Q: What surface of the target, a glycosyltransferase from Thermodesulfobacteriota, does this antibody Fv cover?

A: A patch of helices, loops and strand edges, where acidic side chains lie among hydrophobic and basic ones. All structures and binding changes here come from a computational model of the interface, not from measurement.

Q: The target sequence is MPSFQKLVILFTRYPQAGKCKTRLIPALGKDRAMMVYKELVSHILKRLDTFIASTSNTDLTIFFTGGSEQSMQEWLGHDYICEQQQGKDLGERMAMALIFGLNRKQDTLLIGSDCPGIDAAILKEGFQALQNNDLVIGPAHDGGYYLIGITGTLNPTLCSQLFTNIPWGSSIVYSETIALTEKLGLRTHILKKLHDIDTEEDLHYFYHRPHPQ

The starting Fv is VH: EVQLQESGPSLVKPSQTLSLTCSVTGDSSTKARYSWIRKFPGNKLEYMGYILFHGVTGYHPSLKSRISITRDTSKNQYYLQLNSVTTEDTATYYCARNMLKYWGQGTSVTVSS VL: DIVLTQSPATLSVTPGDSVSLSCRASQSVFNKLHWYQQKSHESPRLLIKYATRLESGIPSRFSGSGSGTDFTLSINSVETEDFGMYFCQQFFTSQLTFGGGTKLEIK

The two are predicted to dock like this:
Amino acid sequence: MPSFQKLVILFTRYPQAGKCKTRLIPALGKDRAMMVYKELVSHILKRLDTFIASTSNTDLTIFFTGGSEQSMQEWLGHDYICEQQQGKDLGERMAMALIFGLNRKQDTLLIGSDCPGIDAAILKEGFQALQNNDLVIGPAHDGGYYLIGITGTLNPTLCSQLFTNIPWGSSIVYSETIALTEKLGLRTHILKKLHDIDTEEDLHYFYHRPHPQ
Amino acid sequence: EVQLQESGPSLVKPSQTLSLTCSVTGDSSTKARYSWIRKFPGNKLEYMGYILFHGVTGYHPSLKSRISITRDTSKNQYYLQLNSVTTEDTATYYCARNMLKYWGQGTSVTVSS
Amino acid sequence: DIVLTQSPATLSVTPGDSVSLSCRASQSVFNKLHWYQQKSHESPRLLIKYATRLESGIPSRFSGSGSGTDFTLSINSVETEDFGMYFCQQFFTSQLTFGGGTKLEIK
């Protein structure tokens, strides 16, 4: 019977001028680049909160780096559950965050902070896909992914292997990950592709949208 | 510093709508979650639902068909509406903030004919 | 719903005694558990957050321990102002739940 919880993980970096959205710094300066990052996180959090409110047994945990629990609370308030990212590189940090969900037997969606197009429909499709798949992935236009999710019964060793020897930061991250899922025999569902906000040219995908509610 | 105060009727007839107000002073931060909790006779506490800083609401599934939580940010007030009440809704009602760190003093509501 | 079972239901003690109150969760809530005190005709007061962290302004005679499914609130040398109800509360899920409470009363 349903003691399972669904888990949404938001990966974040505590905002610091000079350390977030660095490809925007030449065009906007470090302070405005940091503000773009903050606005993206706020936008995405509102959409995640809307999804959480519309479902039962779904939790949200923010996994952060670059700050402390206190600094995250000063930024986002005291109403979010925050955990520190653990691991030496992005792959290890994502694997450990997903294993956090596996230890709880939770179907888990891990989501980045770069794609403002994430919404409740994508999240619902993602969790529905995990009923019949091991893995779900949402590709980003930059050649990475904005979402990776696993069923709560996935073998933790297979979960860790998904993030081994991936060329993080490159335009082939998604294709290398897909090749790896095929090698590992994982049933994988693909969500629609979303635009990430990384360069000045990307800004219109966020700032030319209708005003959020 | 933050202070919360519940107000509303102390007696409501069955089948009517219970309407309560939470008035907030001392801090108008827009990042806080506001919640309604009730305590039944016999000391059982029930979390009824919440409203987030951007206006999203969430409700206990057993109340979902009859509950509404709203706000007026210009008055710094938060409202609970519970439709079609029965004697089982007799309780002390609290509003709370910051993952239940700050609580109002509570208001006692009796549902009786 | 995650059920929190508190024991004992009532604990009668003399001021100066040290006591432990138990809270058991029906499934793991990790460290996502708070402890509250509620005195007669007052609202609940947060004592311990995240199972073990003492809230600002709470006397150091209060402490919390445990994780997962088993949690303990300890009071070292009970004082007369400590008598009242104590509740645990989980926030691991958005459907927050409370324990049934332990009444701490004077012997």

How do we name residues?

A: H: and L: mark the binder's heavy and light chains, and target residues have no prefix. Numbering is sequential along each chain. Each candidate is compared with the baseline, the best design so far.

Q: What does L:F30W + L:F91W do? L:F30 in CDR-L1 packs against R104, and L:F91 in CDR-L3 against I81.

A: It comes out behind in the prediction, with no reliable pose. The larger rings may be hard to fit together, but neither replacement can be blamed individually.

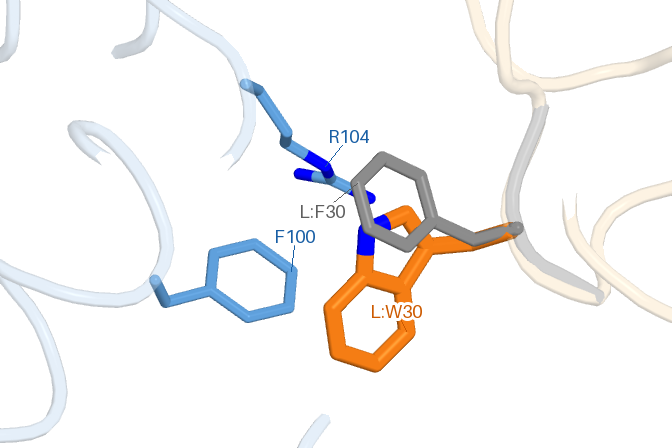
L:F30W near F100 and R104, with the old side chain gray, the new one orange and target residues blue. Throughout, dashed lines are the polar contacts of just the one model drawn; only those that persist from model to model count as bonds in the text.

Q: And H:L52E + L:F30G + L:R53Y? H:L52 rests on D49, L:F30 on R104, and L:R53 forms a salt bridge with E69.

A: Computed binding goes down, and the pose is uncertain. Plausible costs include a carboxylate beside D49, a missing ring and a lost charge pair.

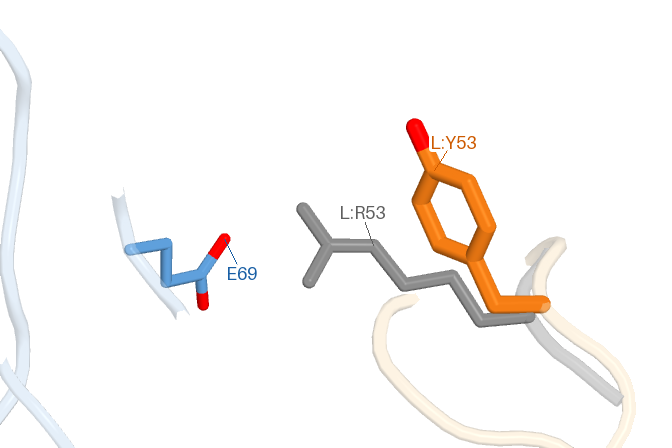
L:R53Y beside E69.

Q: In H:Y50L + H:F53E + L:S94N, the old residues respectively graze A53, pack against Y80, and brush T58 and D59. What happens?

A: The combination is expected to reduce affinity. No dependable pose emerges, though trading an aromatic contact for a charge on this acid-rich surface is a possible cause.

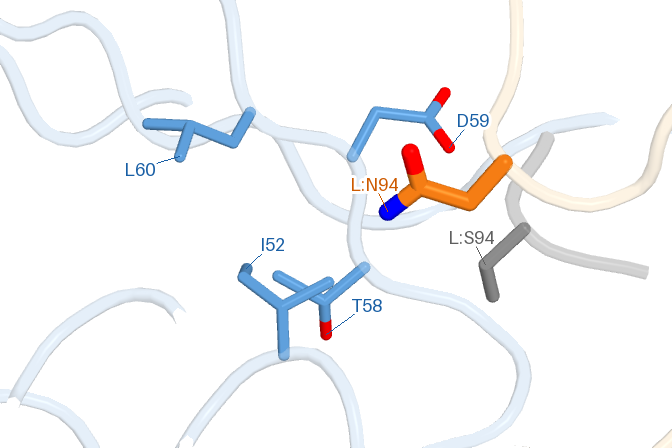
L:S94N with I52, T58, D59 and L60.

Q: What about H:Y50F + L:Y50I? The heavy-chain tyrosine just reaches A53, while the light-chain one skims E69, Q73 and I81.

A: The modelled interface deteriorates and cannot be placed with confidence. Such faint contacts do not explain the loss.

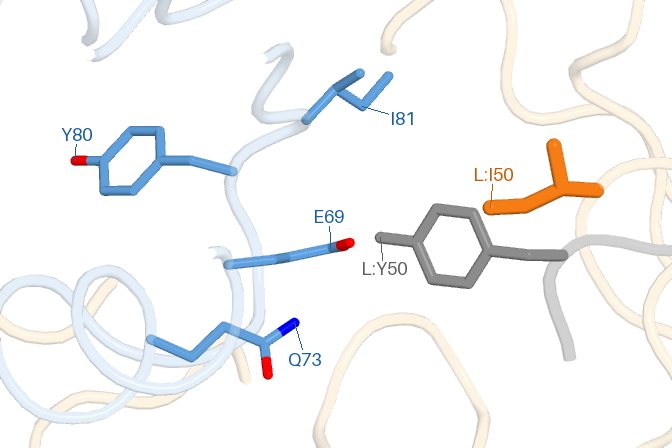
L:Y50I among E69, Q73, Y80 and I81.

Q: H:M99 in CDR-H3 packs against D79 and hydrogen bonds to it through its backbone. How does H:M99H fare?

A: It is predicted to be damaging, leaving no trustworthy pose. A rigid, polar ring may fit this spot less well than flexible methionine.

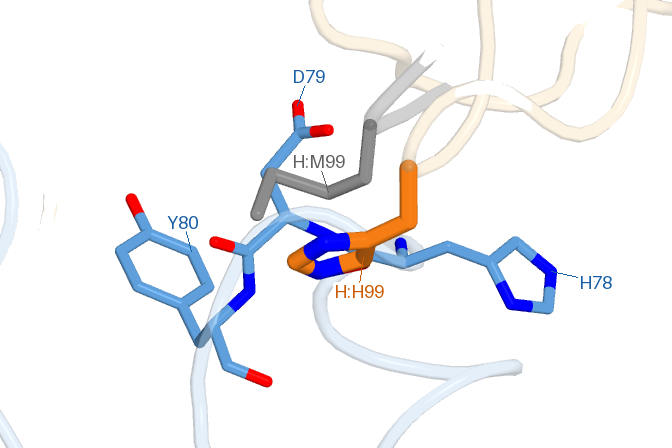
H:M99H near H78, D79 and Y80.

Q: L:F92 in CDR-L3 lies against R104. What comes of L:F92S?

A: The modelled interface improves, and this becomes the baseline. Serine hydrogen bonds to R104 through both backbone and side chain, suggesting that a small polar residue suits this place better than a ring. The pose shifts: L:Q27 also bonds to R104, H:P61 reaches M1, and H:V56 moves from T50 to A53, while H:L52 leaves D49 and H:H54 leaves K46.

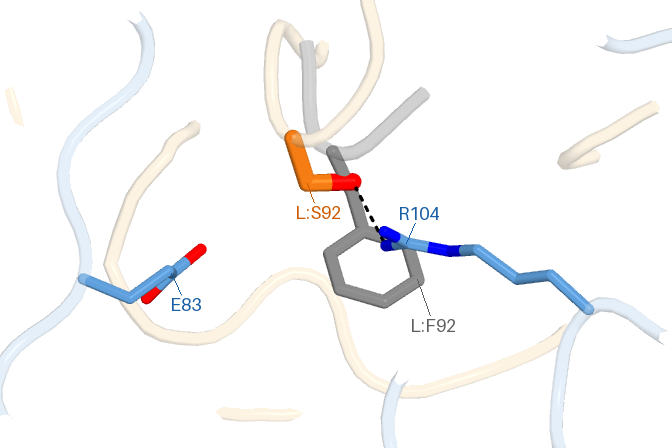
L:F92S with E83 and R104.

Q: H:N98 in CDR-H3 packs against H78. What does H:N98D do?

A: Computed binding drops, and no clear pose remains. The added charge near D79 may be unwelcome in this baseline.

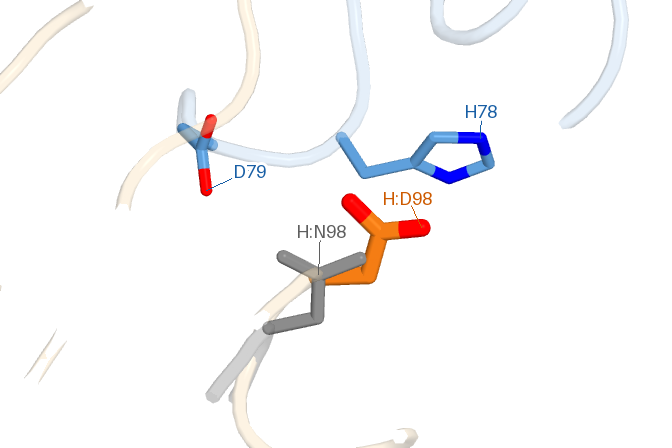
H:N98D beside H78 and D79.

Q: And H:N98D + L:Q95N, where the glutamine rests on F4?

A: The pair comes out behind in the prediction, also without a reliable pose. Asparagine may fall short of F4, but H:N98D alone already loses ground here.

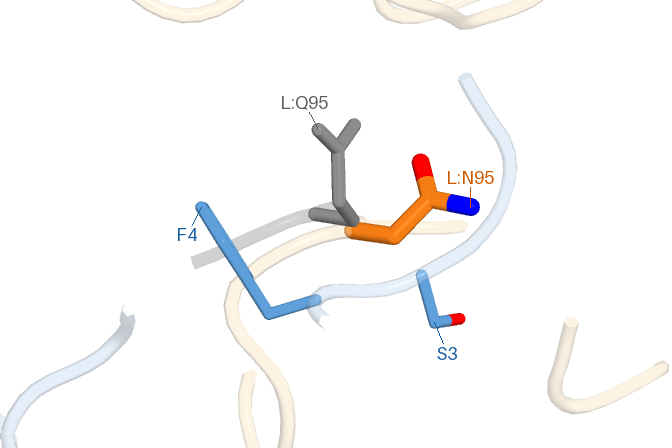
L:Q95N near S3 and F4.

Q: Consider L:S28A + L:N31Q + L:F91W. L:S28 grazes R104, L:N31 hydrogen bonds to E69, and L:F91 now only brushes I81.

A: The set is predicted to be tolerated, with about equal binding, so the baseline stays. Alanine still grazes R104, glutamine has no steady contact, and tryptophan packs against D79 and I81. The pose shifts, restoring contacts with D49 and K46 but losing the L:Q27 bond. Gains and losses may cancel, and tryptophan can evidently fit at L:91.

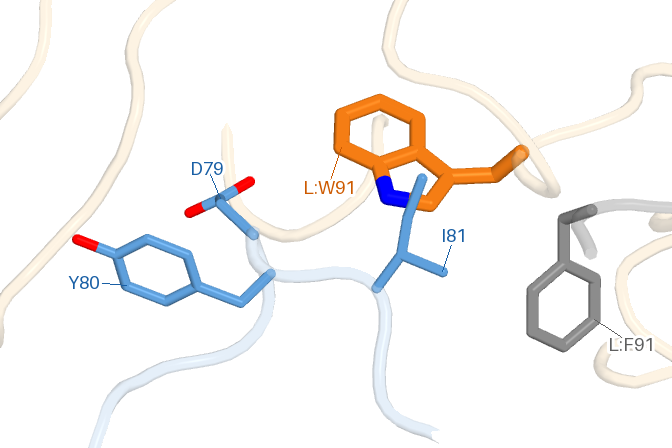
L:F91W with D79, Y80 and I81.

Q: L:Q27 hydrogen bonds to R104. What about L:Q27D?

A: It is expected to reduce affinity, and the pose becomes doubtful. Although its charge complements arginine, aspartate may be too short to keep the bond.

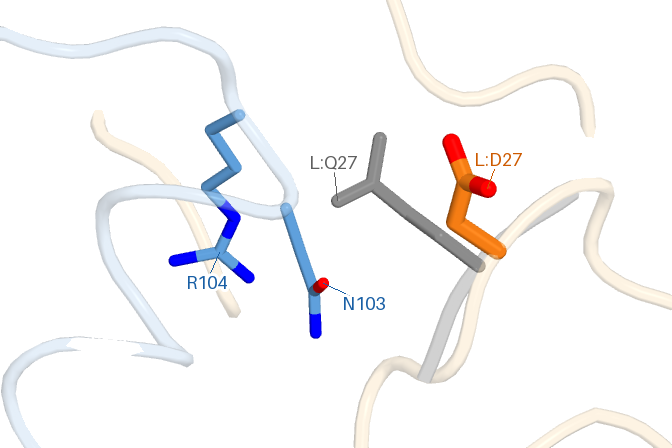
L:Q27D near N103 and R104.

Q: How does H:H54D + L:F91K do? The histidine in CDR-H2 packs against D49, and the phenylalanine lightly touches I81.

A: Computed binding goes down sharply, with no credible pose. Aspartate would face another acid and lysine a hydrophobic side chain, so either or both could be responsible.

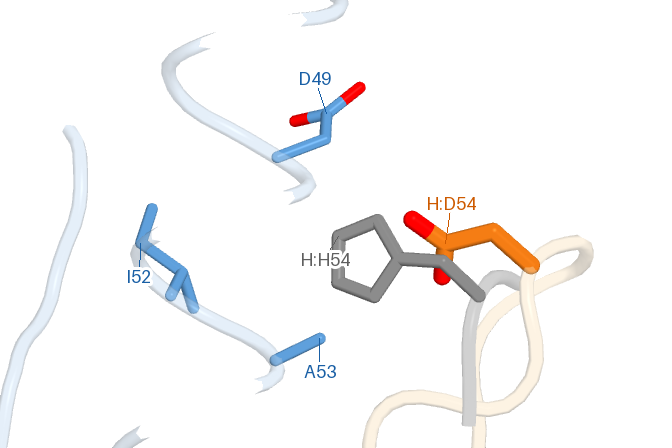
H:H54D with D49, I52 and A53.

Q: What follows from L:N31F, at the asparagine that bonds to E69?

A: The modelled interface deteriorates and its geometry is unsettled. Phenylalanine cannot make that bond, but the earlier set containing L:N31Q lost it without penalty, so bulk or hydrophobicity may matter more.

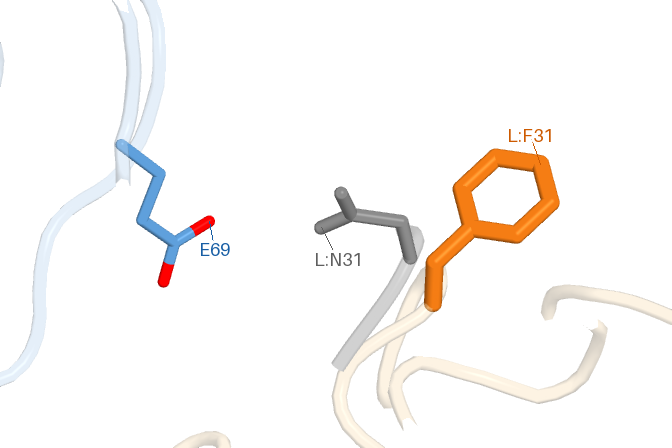
L:N31F beside E69.

Q: Take H:R33K + H:Y59I + L:S28D. H:R33 bonds to D79 through its backbone, H:Y59 has no steady contact, and L:S28 grazes R104.

A: This candidate is expected to enhance affinity and becomes the baseline. Lysine keeps the backbone bond and packs against D79, isoleucine stays off the target, and aspartate only grazes R104. The pose shifts, returning H:L52, H:H54 and H:V56 to D49, K46 and T50, and giving up the A53, M1 and L:Q27 contacts. A closer fit at D79 may help, but no replacement is isolated.

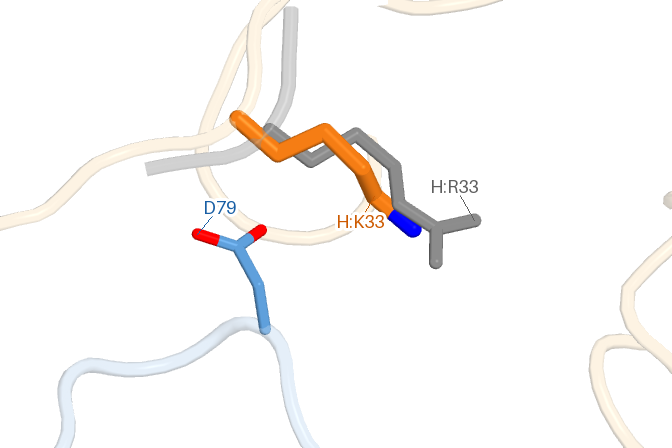
H:R33K beside D79.

Q: L:F30 packs against R104. What does L:F30L change?

A: Computed binding holds about level, and the baseline stays. Leucine packs against F100 instead, while L:Q95 loses a hydrogen bond to the S56 backbone. One hydrophobic contact seems to substitute for another.

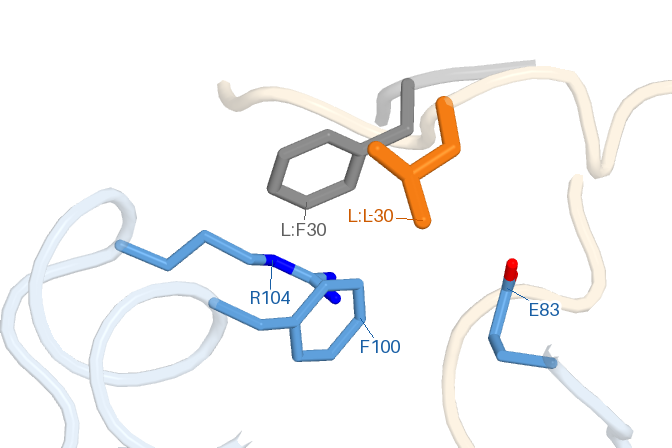
L:F30L with E83, F100 and R104.

Q: And H:L52V, where leucine rests on D49?

A: It comes out behind in the prediction. Valine hardly reaches D49, although H:V56 now packs there. The L:R53 salt bridge with E69 and the L:S94 bonds to D59 also disappear, so the shorter side chain may unsettle the wider interface.

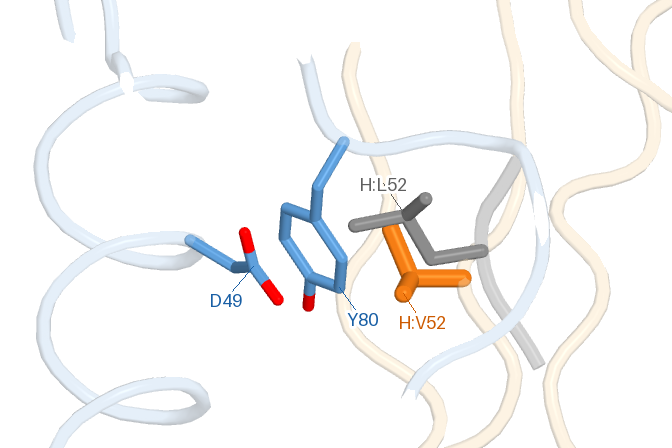
H:L52V near D49 and Y80.

Q: What about L:D28S + L:K32R? The aspartate grazes R104, while the lysine packs against I81 and forms a salt bridge with E83.

A: The pair is predicted to be advantageous and is carried forward. The restored serine brushes Q5. Arginine keeps both of lysine's contacts, though it sits near the like charge of R104. H:K31 gains contacts with L76 and the W75 backbone, and L:Q95 packs against S56, while L:T93 and L:S94 let go of D59. Arginine's broad charged group may suit E83, but the credit cannot be divided.

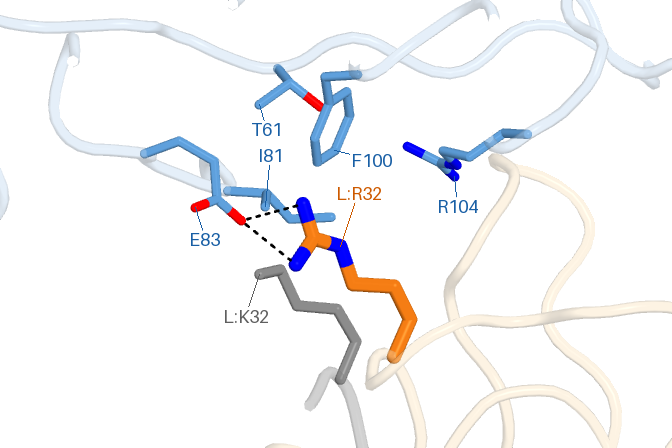
L:K32R among T61, I81, E83, F100 and R104.

Q: H:N98 now packs against H78 and bonds to D79 through its backbone. How does H:N98D fare on this baseline?

A: Computed binding goes up, and the replacement is kept. Aspartate retains both contacts despite the like charge of D79. The contacts do not explain the gain, and the reversal suggests that its effect depends on the surrounding residues and pose.

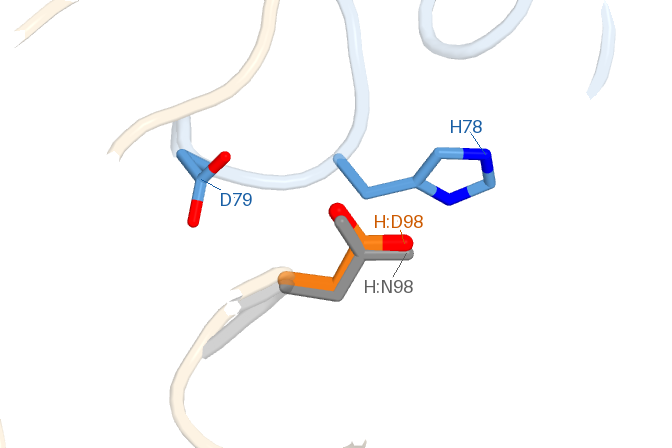
H:N98D beside H78 and D79.

Q: Which design is best overall?

A: The one carrying H:R33K + H:Y59I + H:N98D + L:K32R + L:F92S. It comes out far ahead of the start in the prediction, with a confidently modelled interface.

Its sequence is VH: EVQLQESGPSLVKPSQTLSLTCSVTGDSSTKAKYSWIRKFPGNKLEYMGYILFHGVTGIHPSLKSRISITRDTSKNQYYLQLNSVTTEDTATYYCARDMLKYWGQGTSVTVSS VL: DIVLTQSPATLSVTPGDSVSLSCRASQSVFNRLHWYQQKSHESPRLLIKYATRLESGIPSRFSGSGSGTDFTLSINSVETEDFGMYFCQQFSTSQLTFGGGTKLEIK

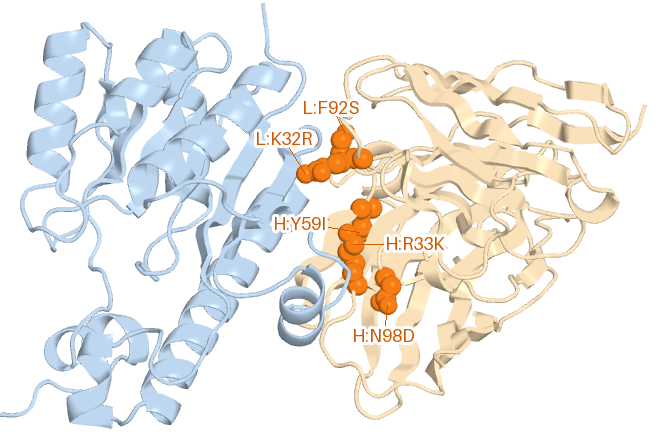
The whole final complex, with the target pale blue, the binder pale orange and side chains that differ from the start as orange spheres.

Q: What does this target want from a binder?

A: The predictions favor a grip on the H78 and D79 loop through packing and backbone hydrogen bonds, with lysine at H:33, methionine at H:99 and, in the final setting, aspartate at H:98. The helix bearing K46, D49 and T50 takes leucine at H:52, histidine at H:54 and valine at H:56.

On the light chain, they favor arginines at L:32 and L:53 for E83 and E69, an aromatic ring at L:91 against I81, and phenylalanine or leucine at L:30 near F100. L:92 suits a small polar residue, its serine bonding first to R104 and finally to Q5.

They disfavor shortening H:L52, histidine at H:99 and, in the settings tried, phenylalanine at L:31 or aspartate at L:27. Acids facing D49 and lysine facing I81 also look risky, though that evidence comes only from combined replacements.